How does a binder grip a surface where greasy side chains lie among glutamates and glutamines? It must cover the nonpolar patches without stranding polar groups away from water. Here the target is an ankyrin repeat protein from Ustilaginomycotina, and the binder is a helical, 65-residue minibinder. All structures and outcomes are computed, not measured.

Target sequence: MADQEHDDAVHQIDVQNKRLLHAARTDDLELLQEIISSGAFDANHSDGVGRNALHYAAAQQSTQVLPEILNLEIDVDYQDRTNADTPLHAAVSVDIPEGAAGKEVEEIRNWIVNELLEAGADPSIPNKDGDLPADLLSYGTKSRSQLGQDLVARLKRGQAEMHISASDIADDDNDVGDGEGSEGTPSEE

Starting binder: MSFKKQLLELYRVLRKNGIPRKYYKYIIEYFEKFKKNEKEREKEFEYLKRRIKEKGEDFVKYLGR

Backbone model:
Amino acid sequence: MADQEHDDAVHQIDVQNKRLLHAARTDDLELLQEIISSGAFDANHSDGVGRNALHYAAAQQSTQVLPEILNLEIDVDYQDRTNADTPLHAAVSVDIPEGAAGKEVEEIRNWIVNELLEAGADPSIPNKDGDLPADLLSYGTKSRSQLGQDLVARLKRGQAEMHISASDIADDDNDVGDGEGSEGTPSEE
Amino acid sequence: MSFKKQLLELYRVLRKNGIPRKYYKYIIEYFEKFKKNEKEREKEFEYLKRRIKEKGEDFVKYLGR
């Protein structure tokens, strides 16, 4: 009796969670706002491949919904199931078409990465293959343009800001050969 | 300028003027009305940039009424 009404309410949340991911994939701000107004959804819902709304907005360059998704209490560093990719990994993995359309895609990609970083995303999280978002960006021609080079630099600055002690741990030895004489930071620590 | 590029510039203006992200949707909902009319969209793009700079959050919240 009361169990049927409870089961119907749970089923409606499942429907709204699927619609949330659809709105993120299709850049549908009107649908997203309808879902948010209902209150009957889980912002951190992920699908069978482990992608949440932020993964899809990043991968599909959903510029209208991204700020609203970031207003939710969503895990900005959630790693998907298939490759342990964060939304930052998804953002940098976008294909760049040739010509003027490619420049627009790069501009949007760079904007998305910056929005994720400003929301506290950690660019030092490796995926299952051990790749950081900056590593994925460096493959092929994705970083050859000035926009690509700027993005690699932005991601590397973000890495340094997130992990002081991990990046500062030098081996206790002076692995850096003196023969180089350049930037070796021998660690006597 | 394409709709997406104009939208990115509006986001930049909003951030530069300290507008909280929770109000961005009011700009988007307003601006989207002109998506298919490029002439009118160019006028509204310049209008929105100016009003955000002049009035800031008060203007953006007014659009959300």

Each variant mutates the parent, meaning the best binder so far. Contact partners always belong to the target.

## Variant 1

Problem: Binder Lys5, in helix 1, lies against target Glu104 and forms a salt bridge with Glu107. Does predicted binding survive K5L intact?

Solution: Yes, and it improves, so K5L is kept. Leu5 touches both glutamates, although binder Tyr11 loses its packing against Thr63, and binder Glu32 its hydrogen bond to Gln64. Covering the glutamates' methylene groups may be worth more than an exposed charge pair.

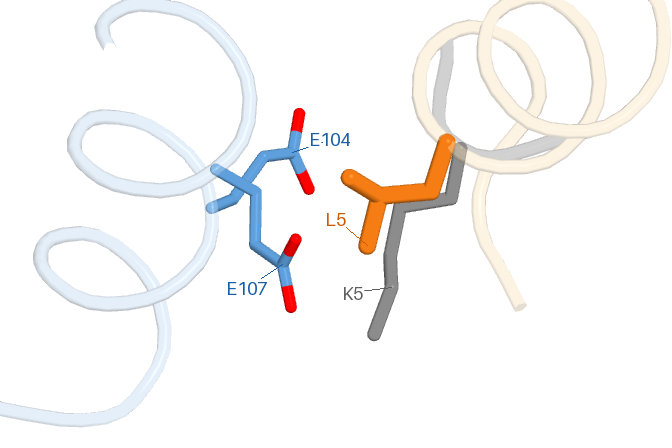
K5L beside Glu104 and Glu107, with the old side chain gray, the new orange and target residues blue. Dashes in these pictures mark polar contacts in a single prediction; a bond that most other predictions lack is treated as absent in the text.

## Variant 2

Problem: Binder Tyr11, in helix 1, hydrogen-bonds to the Thr63 backbone and rests on Pro67 and Trp111. Is the interaction likely to be reinforced by Y11N?

Solution: No, it is likely undermined severely. No reliable bound arrangement emerges, perhaps because asparagine lacks the ring's reach and surface.

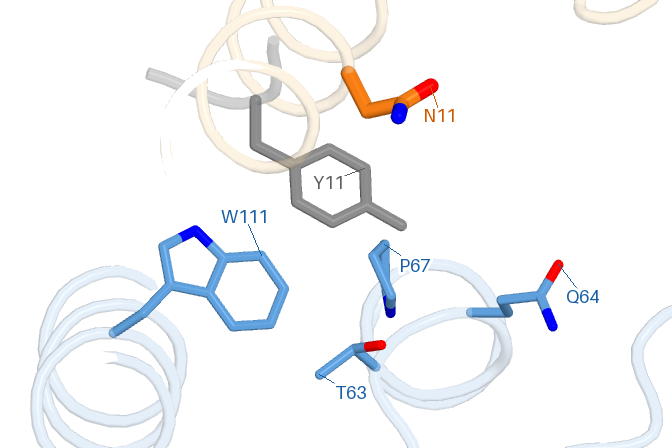
Y11N with target Thr63, Gln64, Pro67 and Trp111.

## Variant 3

Problem: Binder Leu5 covers Glu104 and Glu107, while Lys25, in helix 2, pairs with Glu68. Relative to the parent, is L5Y/K25M predicted to be tighter or looser?

Solution: Much looser. Tyr5 touches only Glu107, and Met25 trades the salt bridge for packing against Leu29, Gln33 and Glu68. Either mutation could be responsible.

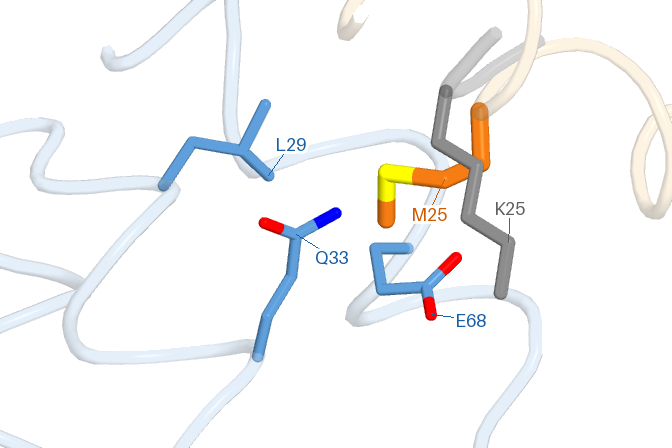
K25M with target Leu29, Gln33 and Glu68.

## Variant 4

Problem: Binder Glu32, in helix 2, grazes Gln64, and Lys61, in helix 4, makes no lasting target contact. Is E32S/K61L expected to bind more tightly than the parent?

Solution: Yes, more tightly, and both mutations carry forward. Ser32 hydrogen-bonds to Gln64, binder Phe3 settles against the same glutamine, and Leu61 stays off the interface. The hydrogen bond may help, but neither mutation is tested alone.

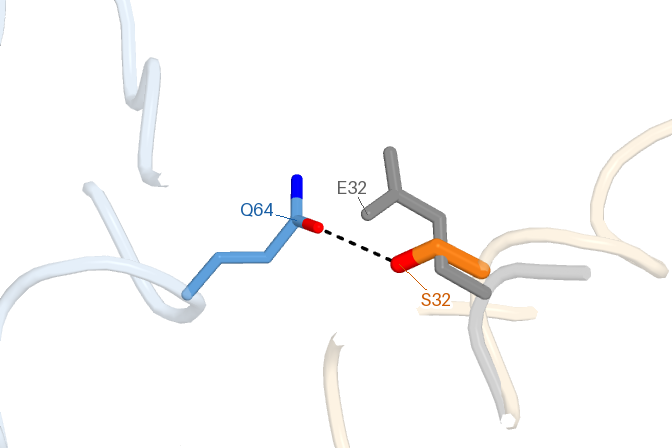
E32S with target Gln64.

## Variant 5

Problem: In binder helix 1, Leu5 meets Glu104 and Glu107, and Leu7 meets Thr63 and Gln64. Does modelled binding survive L5F/L7I intact?

Solution: No, it weakens greatly. Both positions keep their partners, but contacts shift elsewhere: binder Lys4 leaves Ile108 for the Gln60 backbone, and binder Leu8 leaves Thr63 for Glu107. The ring or the altered branching may reseat the helix.

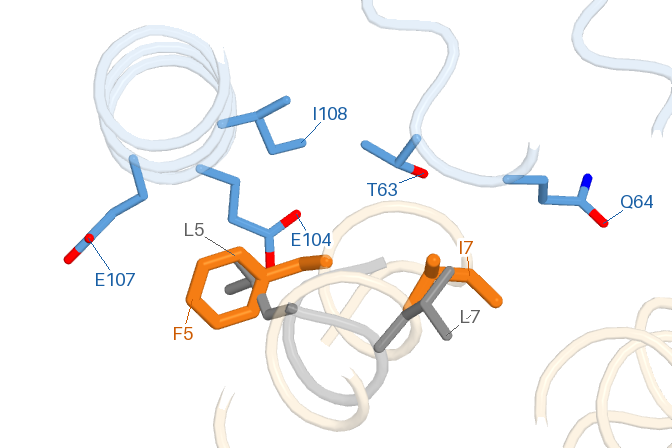
L5F/L7I with target Thr63, Gln64, Glu104, Glu107 and Ile108.

## Variant 6

Problem: Binder Leu5 sits on its two glutamates, and Lys25 bridges to Glu68. Is L5Y/K25I likely to reinforce the interaction?

Solution: No, it is likely much weaker. Tyr5 keeps both partners and hydrogen-bonds to Glu107, which also gains a salt bridge from binder Arg12. Ile25 touches Leu29, Gln33 and Glu68. These additions may fail to offset the ring's bulk, the lost lysine charge, or both.

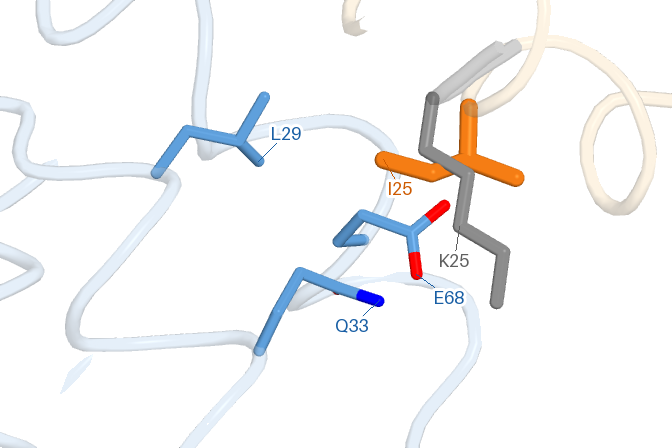
K25I with target Leu29, Gln33 and Glu68.

## Variant 7

Problem: In this parent, Tyr11 contacts Thr63, Pro67 and Trp111 and hydrogen-bonds to the Thr63 backbone. Is Y11W predicted to be a tighter or looser binder?

Solution: Far looser. Trp11 keeps the packing and reaches Gln64 but loses the hydrogen bond. Binder Leu7 releases Thr63, and Ser32 loses its bond to Gln64. Tyrosine's hydroxyl and shape probably matter beyond aromaticity alone.

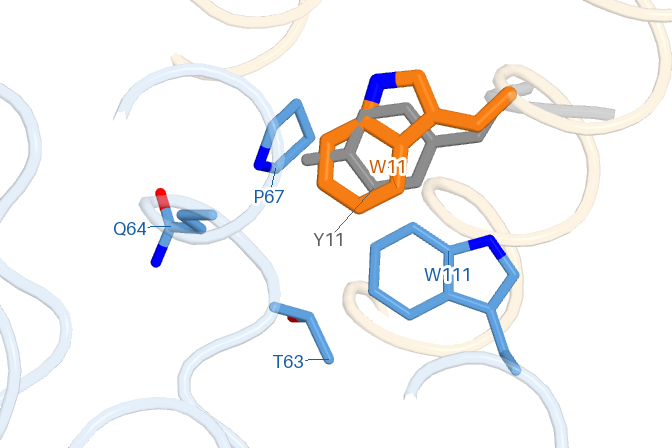
Y11W with target Thr63, Gln64, Pro67 and Trp111.

## Variant 8

Problem: Binder Leu5 spans Glu104 and Glu107. Is L5Y alone computed to bind more tightly than the parent?

Solution: No, far less tightly. Tyr5 retains only Glu107. This mutation is harmful even with Lys25 intact, suggesting that a flat ring fits here less well than leucine.

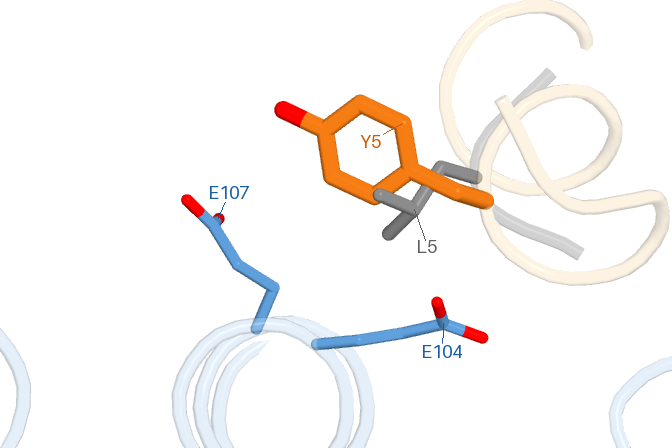
L5Y with target Glu104 and Glu107.

## Variant 9

Problem: In binder helix 1, Lys4 leans on Ile108, and Leu5 on Glu104 and Glu107. Does predicted binding survive K4F/L5N?

Solution: No, it weakens sharply. The binder cannot be placed with confidence, so contacts offer no explanation. Added bulk at position 4 or lost nonpolar surface at position 5 could contribute.

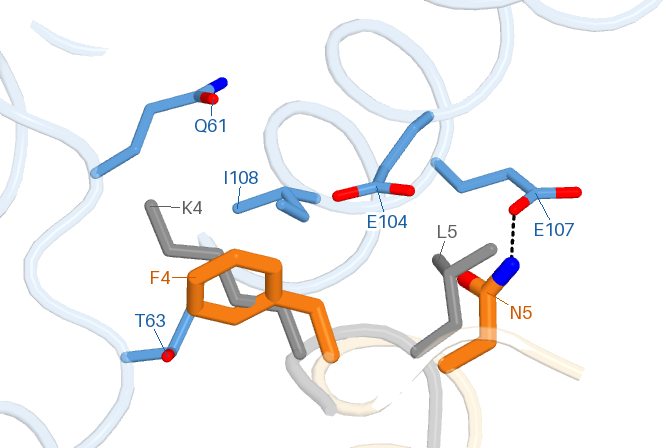
K4F/L5N with target Gln61, Thr63, Glu104, Glu107 and Ile108.

## Variant 10

Problem: Binder Leu8, in helix 1, nestles among Thr63, Ile108 and Trp111. Is the interaction likely to be reinforced by L8D?

Solution: No, it is likely undermined badly, and no dependable complex is predicted. Aspartate presumably pays heavily to shed water in a largely nonpolar patch bordered by acids.

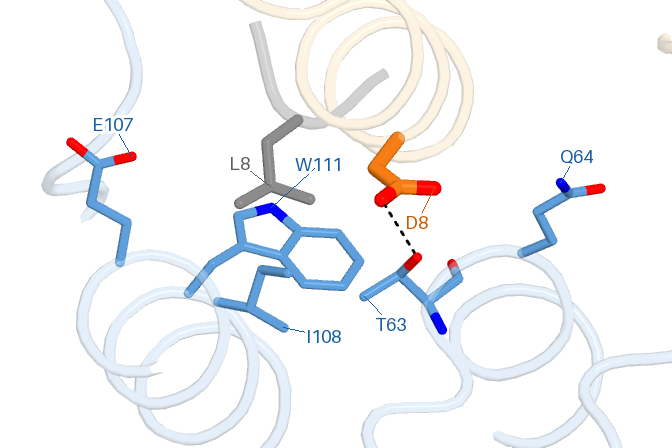
L8D with target Thr63, Gln64, Glu107, Ile108 and Trp111.

## Variant 11

Problem: Binder Ile28, in helix 2, contacts target Leu29 and Gln64. Relative to the parent, is I28V modelled as tighter or looser?

Solution: Tighter, making it the new parent. Val28 keeps both partners, and binder Arg21 gains a hydrogen bond to Asn71. Trimming one carbon may let the helix settle more comfortably.

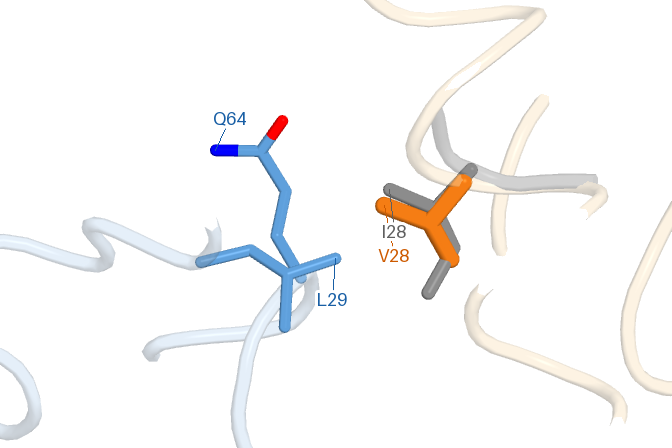
I28V with target Leu29 and Gln64.

## Variant 12

Problem: Binder Lys35, in a loop, only brushes Gln64. Is K35S expected to bind more tightly than the parent?

Solution: No, about as tightly, so the parent stays. Ser35 makes no persistent contact, consistent with a peripheral position. Binder Ser32 loses its hydrogen bond to Gln64, suggesting that this bond is dispensable.

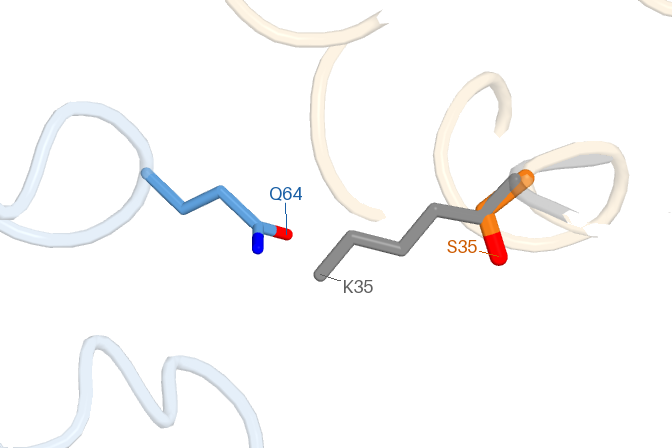
K35S with target Gln64.

## Variant 13

Problem: Binder Arg21, in helix 2, lies along Pro67, Leu70 and Asn71, hydrogen-bonding to Asn71 and the Leu70 backbone. Does computed binding survive R21Y intact?

Solution: No, it falls steeply. Tyr21 preserves the packing but exchanges those hydrogen bonds for one to Glu115. Arginine's multiple donors and positive charge probably suit this acidic surface better.

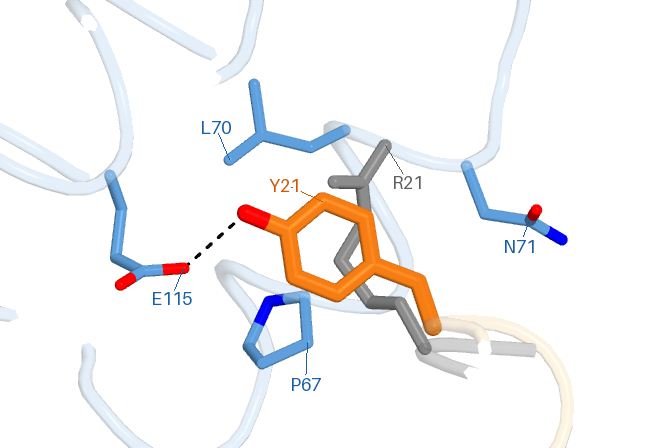
R21Y with target Pro67, Leu70, Asn71 and Glu115.

## Variant 14

Problem: Binder Glu29, in helix 2, scarcely reaches target Leu29 and Gln33. Is E29Y likely to reinforce the interaction?

Solution: No, it is likely left much as is, and the parent stands. Tyr29 lies against target Leu29, Glu30 and Gln33, but extra contact at this edge apparently adds little.

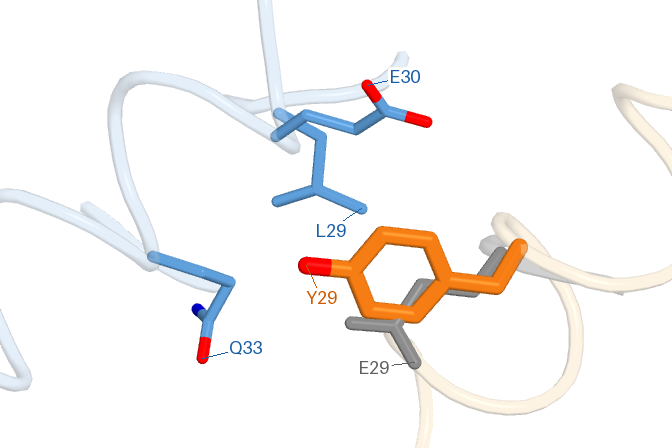
E29Y with target Leu29, Glu30 and Gln33.

## Variant 15

Problem: Binder Leu8 contacts Thr63, Ile108 and Trp111, while Lys25 pairs with Glu68. Is L8M/K25Q predicted to be tighter or looser than the parent?

Solution: Much looser. Met8 keeps Ile108 and Trp111 but swaps Thr63 for Glu107. Gln25 hydrogen-bonds to Gln33 and Glu68, and binder Glu29 also bonds to Gln33. Methionine's flexibility, the missing salt bridge, or both may explain the loss.

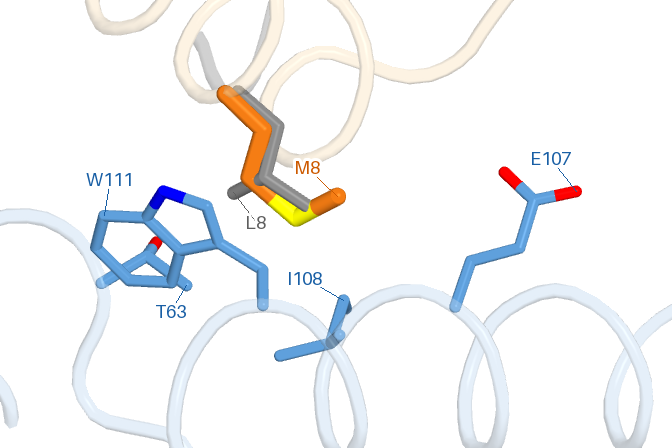
L8M with target Thr63, Glu107, Ile108 and Trp111.

## What the target wants

The best design, K5L/I28V/E32S/K61L, has a confidently modelled interface and is predicted to bind far better than the start.

Final binder: MSFKLQLLELYRVLRKNGIPRKYYKYIVEYFSKFKKNEKEREKEFEYLKRRIKEKGEDFVLYLGR

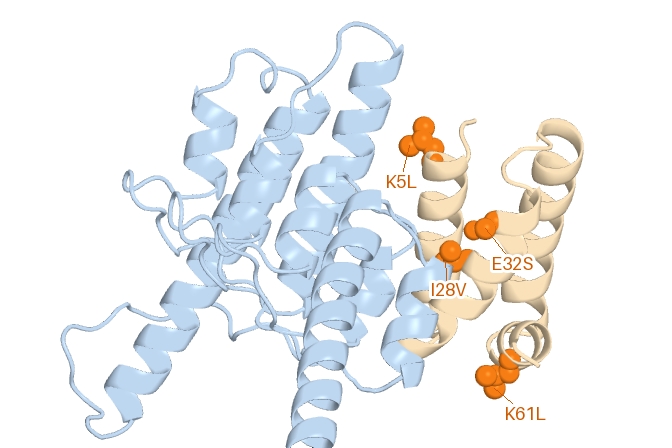
The final complex, with the target pale blue, the binder pale orange and mutated side chains as orange spheres.

On binder helix 1, the predictions favor leucine at position 5 across Glu104 and Glu107, leucine at 8 against Ile108 and Trp111, and tyrosine at 11 reaching the Thr63 backbone. On helix 2, they favor arginine at 21 beside Leu70 and Asn71, and compact valine at 28. Lysine at 25, opposite Glu68, and serine at 32, beside Gln64, are also favored, though supported only by paired mutations.

The predictions argue against aromatic rings at binder position 5, an acid at 8, and replacements that sacrifice the hydrogen bonds at 11 or 21. They reward fit at these positions more than extra contacts at the rim.